Side-chain swaps in a minibinder for a Psychromonas YfiR family protein

The starting design is a 71-residue minibinder that meets its target, a YfiR family protein from Psychromonas, through its first, second and fourth helices.

Target sequence: MLRLTAQFTLTLLTLMLILSTTAFATTREDAIKSGFIYNFARYSQGEWFNATTAESYNLCSFDTEFVEAAKITLKDLSVRKVPVEVRFLRSDIEEIAGCHTLFISKYDIAKWNDLIIKGLIPNAMLVGEFNNFILSGGHINFFIVGGKVRFEISPNKLKRSGINMSSKVLRLGRIYKGPL

Starting design: SDLLDELLSDDDDDDDGDGRAATAFLIYVDSNINGDPEAARAYLTKLYNSPSVSPALKRFIAILLASDDDD

Structure prediction before any mutation:
Amino acid sequence: MLRLTAQFTLTLLTLMLILSTTAFATTREDAIKSGFIYNFARYSQGEWFNATTAESYNLCSFDTEFVEAAKITLKDLSVRKVPVEVRFLRSDIEEIAGCHTLFISKYDIAKWNDLIIKGLIPNAMLVGEFNNFILSGGHINFFIVGGKVRFEISPNKLKRSGINMSSKVLRLGRIYKGPL
Amino acid sequence: SDLLDELLSDDDDDDDGDGRAATAFLIYVDSNINGDPEAARAYLTKLYNSPSVSPALKRFIAILLASDDDD
Repeated sequence: MLRLTAQFTLTLLTLMLILSTTAFATTREDAIKSGFIYNFARYSQGEWFNATTAESYNLCSFDTEFVEAAKITLKDLSVRKVPVEVRFLRSDIEEIAGCHTLFISKYDIAKWNDLIIKGLIPNAMLVGEFNNFILSGGHINFFIVGGKVRFEISPNKLKRSGINMSSKVLRLGRIYKGPL
Repeated sequence: SDLLDELLSDDDDDDDGDGRAATAFLIYVDSNINGDPEAARAYLTKLYNSPSVSPALKRFIAILLASDDDD
């Protein structure tokens, strides 16, 4: 009896220690996406972001896991000497208006559609990872080829938003050929 | 290869760790799309071990190198 209760308590303590040692898991895919997003901003010029007045370059998403991965990956980096800030969005309209990049994950398509319906899409660099994102008003869309992150990009839609991206980045992506 | 040569010879050296992190990432991506990912891995490993590389750049390179281990 005493020996069985000691085994139960040891087993339970072992399970609790395993649970308490779970570190924040950074998905490698989300880290790579955040690296792409950083480079999209780093190699772009235009009025969507004013480096002389901004306190931070605001990378925003509704996706908690992406935000945590991006915070780790982009720590201590800057765009035009302005520090990057990664922001988790709740559905607050004021937070969305301050975004310089808005990333919509495949888990947040309904939130993207709601922004469209309400006319609340910010003047930001718009990045997604789902079918028809660019057609619906986005600028850049991630997709997977052979386990690697790739992107489709509309330079024309970017220019309409006041964003001019360097050919160094454009040459790495697939150019969107659909309706403007 | 022309893009890789341009990236490696880039004198856009706002030479803090930010410019080098951006360049290292673009080299990684270009090599995986157009070139030899094993050569990119060798380059990034050499850069990671360089004493002139900031902690932020080392962390960024480590993330790039780890992504190749996923298949």

Helix 2 lies across the target's Phe36, Asn39, Tyr43 and Leu172. Helix 1 meets target Lys168 and Arg171, while helix 4 rests on target Ile32 and Thr73. All structures and binding outcomes here are computational estimates, and none has been measured. Each candidate carries swaps in the binder and is compared with the baseline, the best design so far.

Binder Phe25 packs on target Gly35, Phe36 and Asn39, while Asn32 grazes target Lys148 and Arg150. How does Phe25Tyr/Asn32Thr fare against the baseline? It is predicted to fare worse, with no reliable pose. The added hydroxyl may be hard to bury against the target helix, though Thr32 could also be responsible.

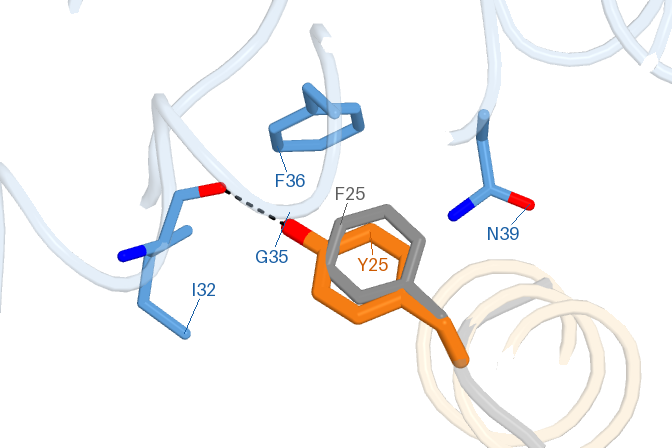
Phe25Tyr beside target Ile32, Gly35, Phe36 and Asn39, with the old side chain gray, the new one orange and target residues blue. Each close-up shows one of several predicted models, with close polar atoms joined by dashes; only those that persist from model to model count as bonds in the text.

Leu3Arg/Phe25His changes the same ring and a leucine resting on target Arg171 and Leu172. What does it do to affinity? It lowers predicted affinity, and the placement becomes uncertain. Arg3 would bring like charges together, and histidine, like tyrosine, adds polarity where a plain hydrophobic ring sat.

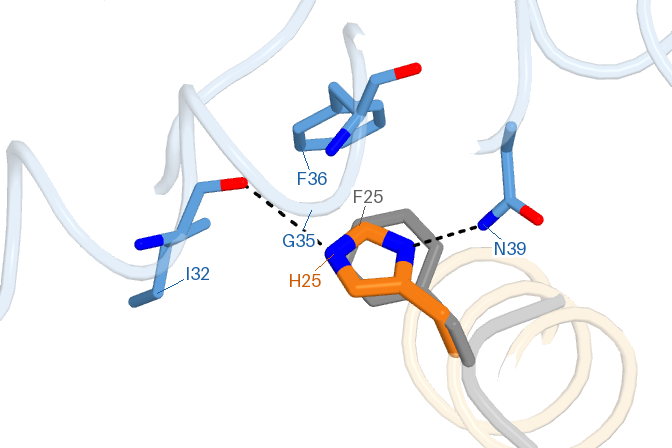
Phe25His with target Ile32, Gly35, Phe36 and Asn39.

Binder Phe60 covers target Gly35 and Thr73, and Ile63 also touches that threonine. With Phe60Val/Ile63His, does the binder become less sticky? Yes, far less in the prediction, which finds no convincing pose. Valine probably cannot fill the space over a glycine as a ring does, and histidine makes the neighboring contact more polar.

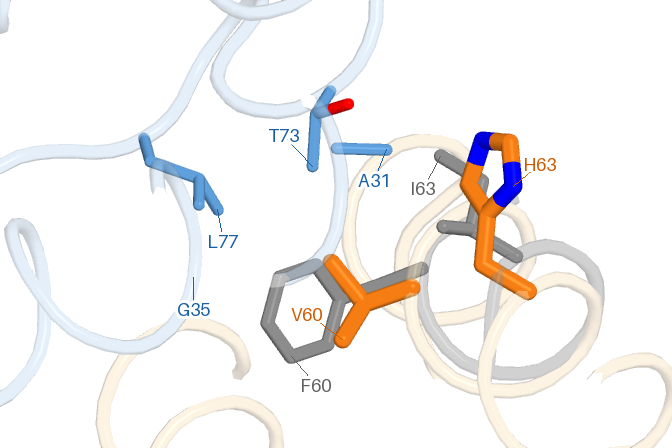
Phe60Val and Ile63His with target Ala31, Gly35, Thr73 and Leu77.

Binder Asp14, in a loop, brushes target Arg42, and Leu26 packs on target Asn39 and Tyr43. Is Asp14Phe/Leu26Ile a gain in affinity? No, computed affinity falls, and the complex is poorly defined. Isoleucine branches closer to the backbone and may fit less well, while losing an acid near an arginine could also matter.

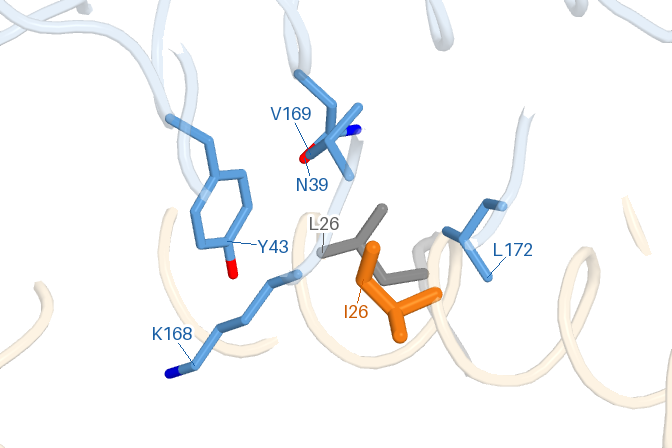
Leu26Ile with target Asn39, Tyr43, Lys168, Val169 and Leu172.

Binder Leu8 makes no steady contact, whereas Ile33 packs on target Arg150 and Leu172. Does Leu8Phe/Ile33Leu hold on as well as before? No, it is expected to hold less well, and no dependable pose emerges. Position 33 may need isoleucine's shape, or the bulkier Phe8 may disturb the binder's own fold.

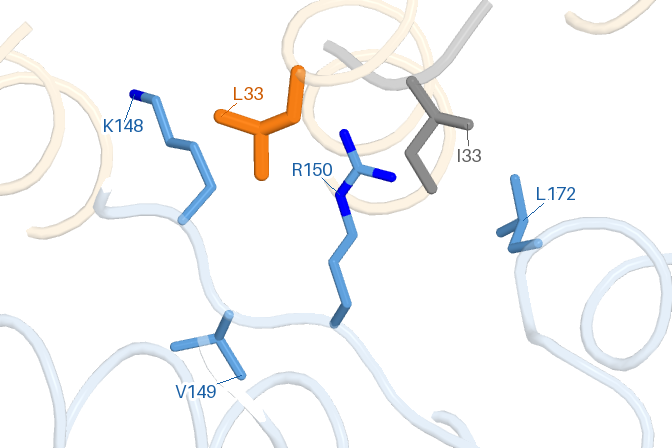
Ile33Leu, overlaid on the baseline's pose, with target Lys148, Val149, Arg150 and Leu172.

Binder Asp18 packs on target Leu77 and Ser78 and hydrogen-bonds to the serine, while Ala22 sits against target Tyr43. Does Asp18Thr/Ala22Trp leave binding intact? No, it impairs modelled binding and leaves the docking unresolved. Tryptophan may crowd a space suited to a methyl group, and threonine may not reproduce the aspartate's hydrogen bonds.

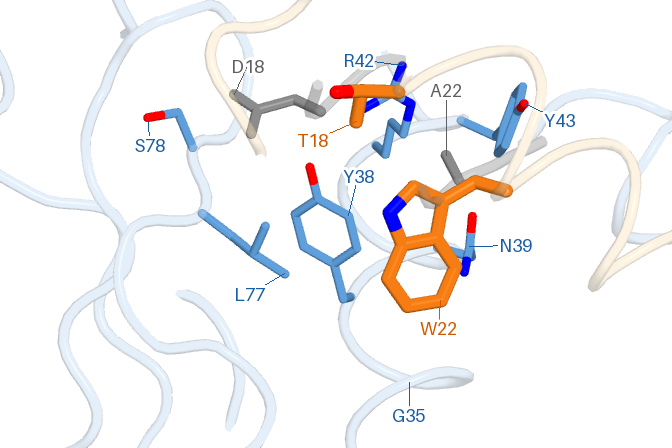
Asp18Thr and Ala22Trp with target Gly35, Tyr38, Asn39, Arg42, Tyr43, Leu77 and Ser78.

Leu26Val/Ala56Arg alters the leucine on target Asn39 and Tyr43 and an alanine that skims target Lys75 and Asp76. How does it compare with the baseline? It is predicted to fare far worse, without a trustworthy pose. Valine shares isoleucine's early branching and has less reach, but a long arginine could equally obstruct the target loop.

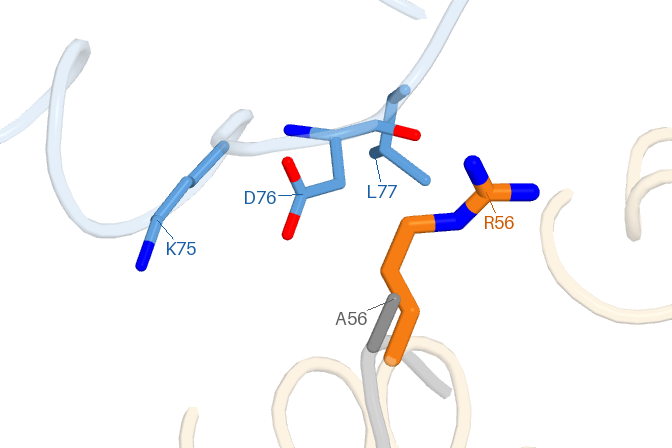
Ala56Arg, overlaid on the baseline's pose, with target Lys75, Asp76 and Leu77.

Binder Val29 packs on target Phe36 and Leu172, and Ala66 just reaches target Arg28. What does Val29Ala/Ala66Gly do to affinity? Nothing meaningful: predicted affinity holds steady, and the baseline stays. Ala29 keeps the phenylalanine contact but loses the leucine, and Gly66 still grazes the arginine. Binder Ile63 gains a backbone hydrogen bond to target Arg28 as Ser67 leaves target Ile32. Valine's full bulk seems dispensable.

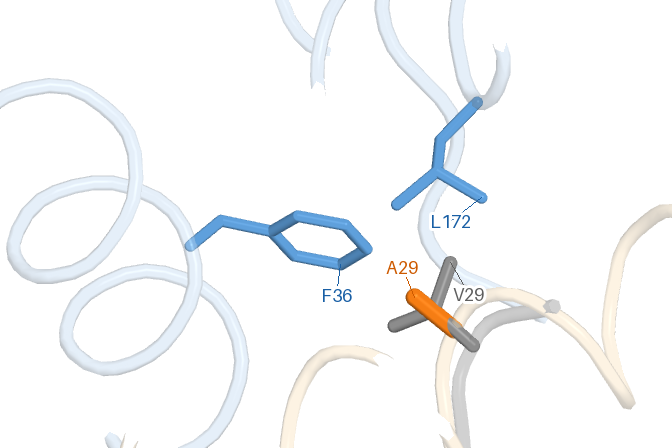
Val29Ala with target Phe36 and Leu172.

Neither binder Ala39, in helix 3, nor Ile61, in helix 4, touches the target steadily. With Ala39Lys/Ile61Val, does the binder become less sticky? No, it is predicted to be stickier, and this becomes the baseline. Both positions remain off the interface. Binder Asn32 now packs on target Lys148, Arg59 hydrogen-bonds to the backbone of target Ile72, and Asp68 loses its salt bridge to target Lys148. The effect is presumably indirect, perhaps through how the helices settle.

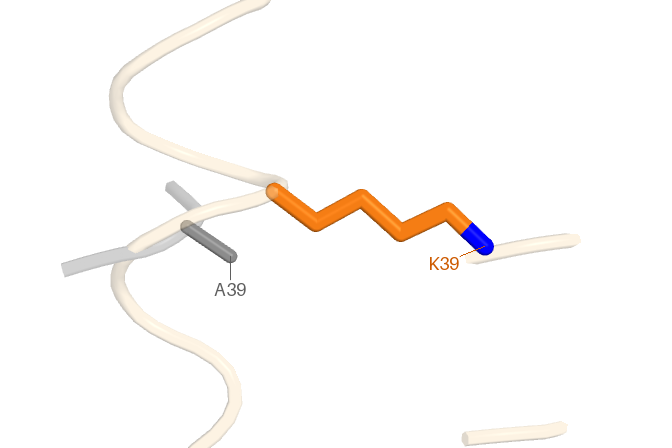
Ala39Lys, with no target residue near enough to draw.

Binder Glu6 forms a salt bridge with target Arg171, while Ser31 has no lasting contact. Is Glu6Phe/Ser31Gln a gain in affinity? No, computed affinity drops sharply. Phe6 packs on target Lys168 instead, and Gln31 stays clear. Binder Asn32 loses target Lys148 and Ile33 loses target Leu172, although the Asp68 salt bridge returns. Removing the charge pair with the arginine is the likeliest cause, though it is not tested alone.

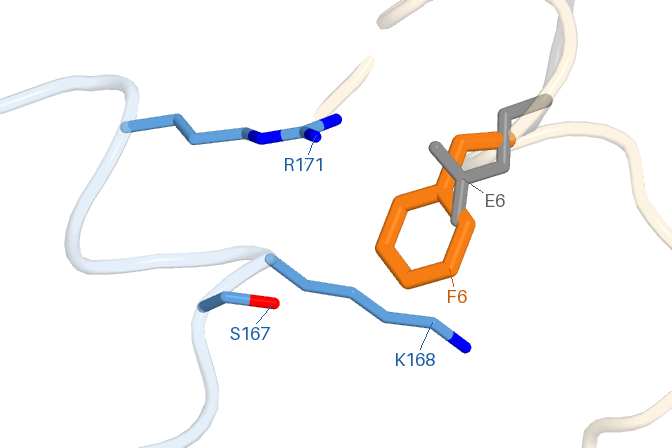
Glu6Phe with target Ser167, Lys168 and Arg171.

Binder Leu7 lightly touches target Lys168, and Ile63 packs on target Thr73. Does Leu7Trp/Ile63His hold on as well as before? No, it is expected to hold far less well, with no credible pose. Both candidates containing His63 fare badly, suggesting that this site wants an aliphatic side chain, although each carries a second swap.

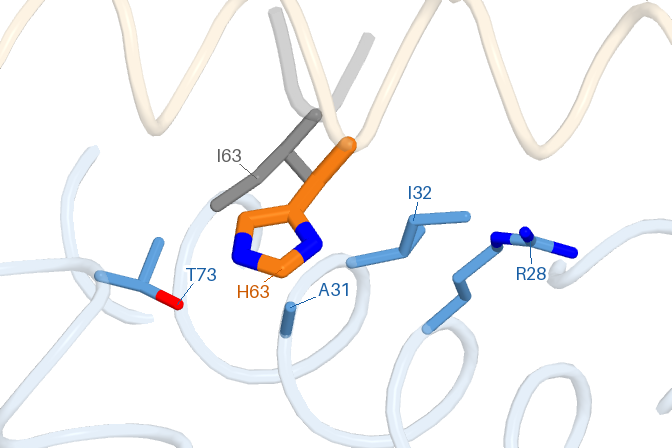
Ile63His with target Arg28, Ala31, Ile32 and Thr73.

Binder Leu3 rests on target Arg171 and Leu172, and Asp68 now only brushes target Lys148. Does Leu3Tyr/Asp68Met leave binding intact? Yes, and it greatly improves predicted binding, so both swaps are carried forward. Tyr3 keeps the leucine's partners, adds packing on target Lys168 and hydrogen-bonds to that residue's backbone. Met68 makes no steady contact, and binder Leu26 slips off target Asn39. The contacts point to tyrosine, whose ring can lie along long basic side chains while its hydroxyl bonds, but Met68 may contribute.

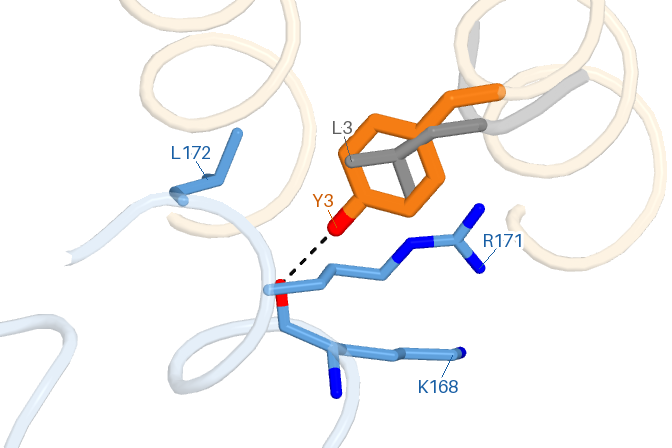
Leu3Tyr with target Lys168, Arg171 and Leu172.

Binder Thr23 skims target Tyr43, and Val29 lies on target Phe36 and Leu172. How does Thr23Phe/Val29Ser fare? About equally in the prediction, so the baseline stands. Phe23 remains peripheral, and Ser29, like alanine, keeps only the phenylalanine contact. Binder Ala21 replaces Asp18 against target Leu77, Ala22 gains a backbone hydrogen bond to target Asn39, and Leu26 reaches target Lys168. Position 29 again appears tolerant of a smaller residue.

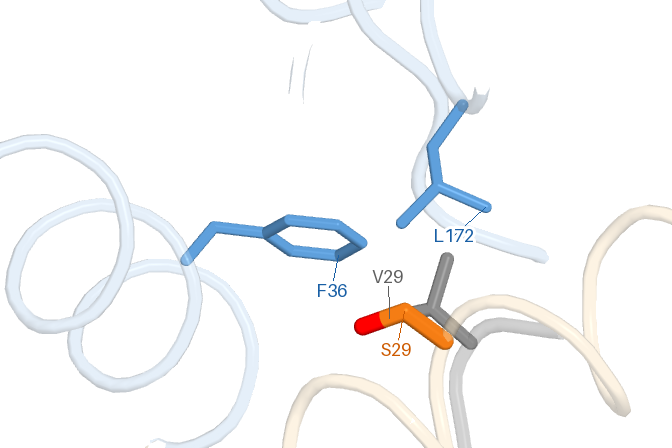
Val29Ser with target Phe36 and Leu172.

Binder Leu8 has no steady partner on the target, and Leu64 barely reaches target Ile32. What does Leu8Met/Leu64Ala do to affinity? It raises predicted affinity, giving a new baseline. Neither new residue makes steady contact, but binder Leu26 gains packing on target Asn39, Lys168 and Leu172. Meanwhile Asp18 loses a hydrogen bond to target Ser78, Ala22 leaves target Arg42, and Phe25 leaves target Asn39. Helix 2 may be seated better, though the contacts do not show which swap is responsible.

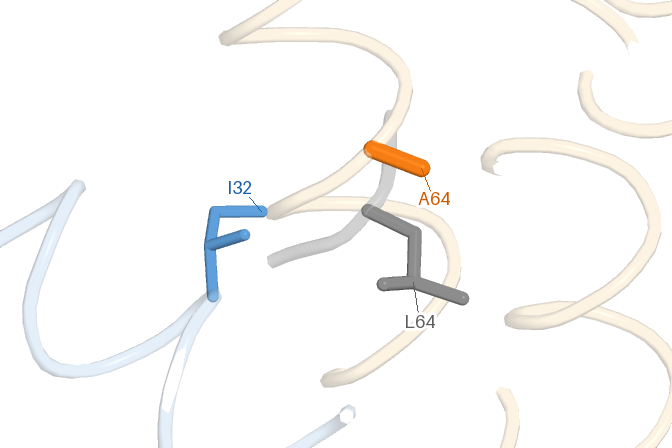
Leu64Ala with target Ile32.

Binder Ser9 makes no regular contact, while Ser67 hydrogen-bonds to target Lys148 through both backbone and side chain. With Ser9Ala/Ser67Ala, does the binder become less sticky? No, it is predicted to be about equally sticky, and the baseline is kept. Ala9 stays off the target and Ala67 retains the backbone bond, so the hydroxyl probably adds little.

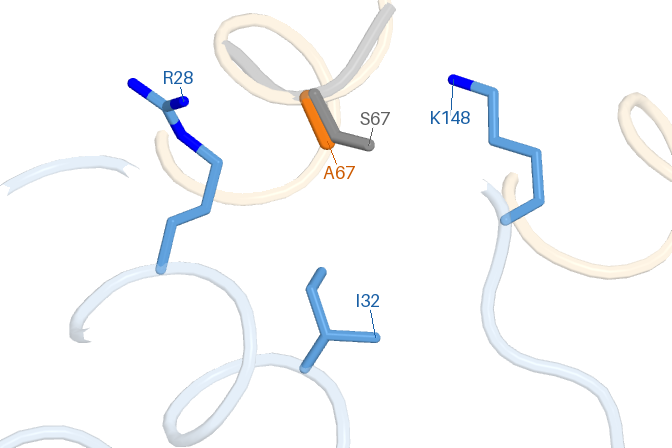
Ser67Ala with target Arg28, Ile32 and Lys148.

The best design overall carries Leu3Tyr/Leu8Met/Ala39Lys/Ile61Val/Leu64Ala/Asp68Met. It has a confidently modelled interface and is predicted to bind far better than the start.

Final design: SDYLDELMSDDDDDDDGDGRAATAFLIYVDSNINGDPEKARAYLTKLYNSPSVSPALKRFVAIALASMDDD

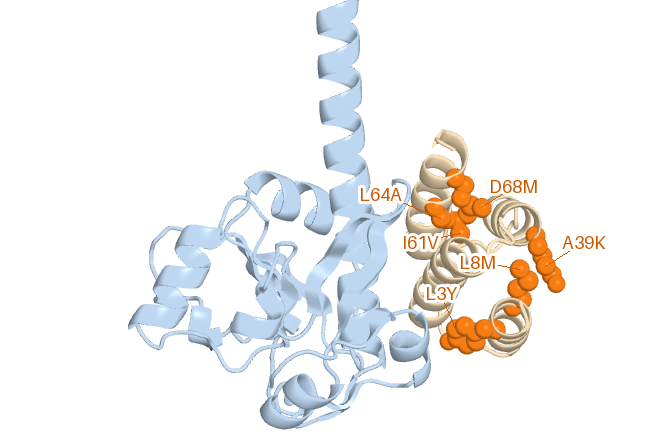
The whole final complex, with the target pale blue, the binder pale orange and side chains that differ from the start as orange spheres.

Since the swaps come in pairs, preferences at single positions remain inferences. The predictions favor a hydrophobic center: binder Phe25 and Phe60 over target Gly35, Leu26 between target Tyr43 and Leu172, Ile33 on target Arg150 and Leu172, and Ile63 on target Ala31, Ile32 and Thr73. Around it, they favor tyrosine at binder position 3, for packing and a backbone hydrogen bond, and an acid at 6 facing target Arg171. In the final model, binder Asp16, Asp70 and Asp71 also pair with target Arg42, Arg28 and Lys148, respectively, while Asp18 and Arg59 bond to the target's backbone.

Binder positions 29 and 67 appear to accept smaller residues, and changes outside the interface can help. The predictions argue against more polar rings at 25, histidine at 63, early branching at 26, shrinking Phe60, bulk at 22 or 56, a positive charge at 3, and giving up the acid at 6.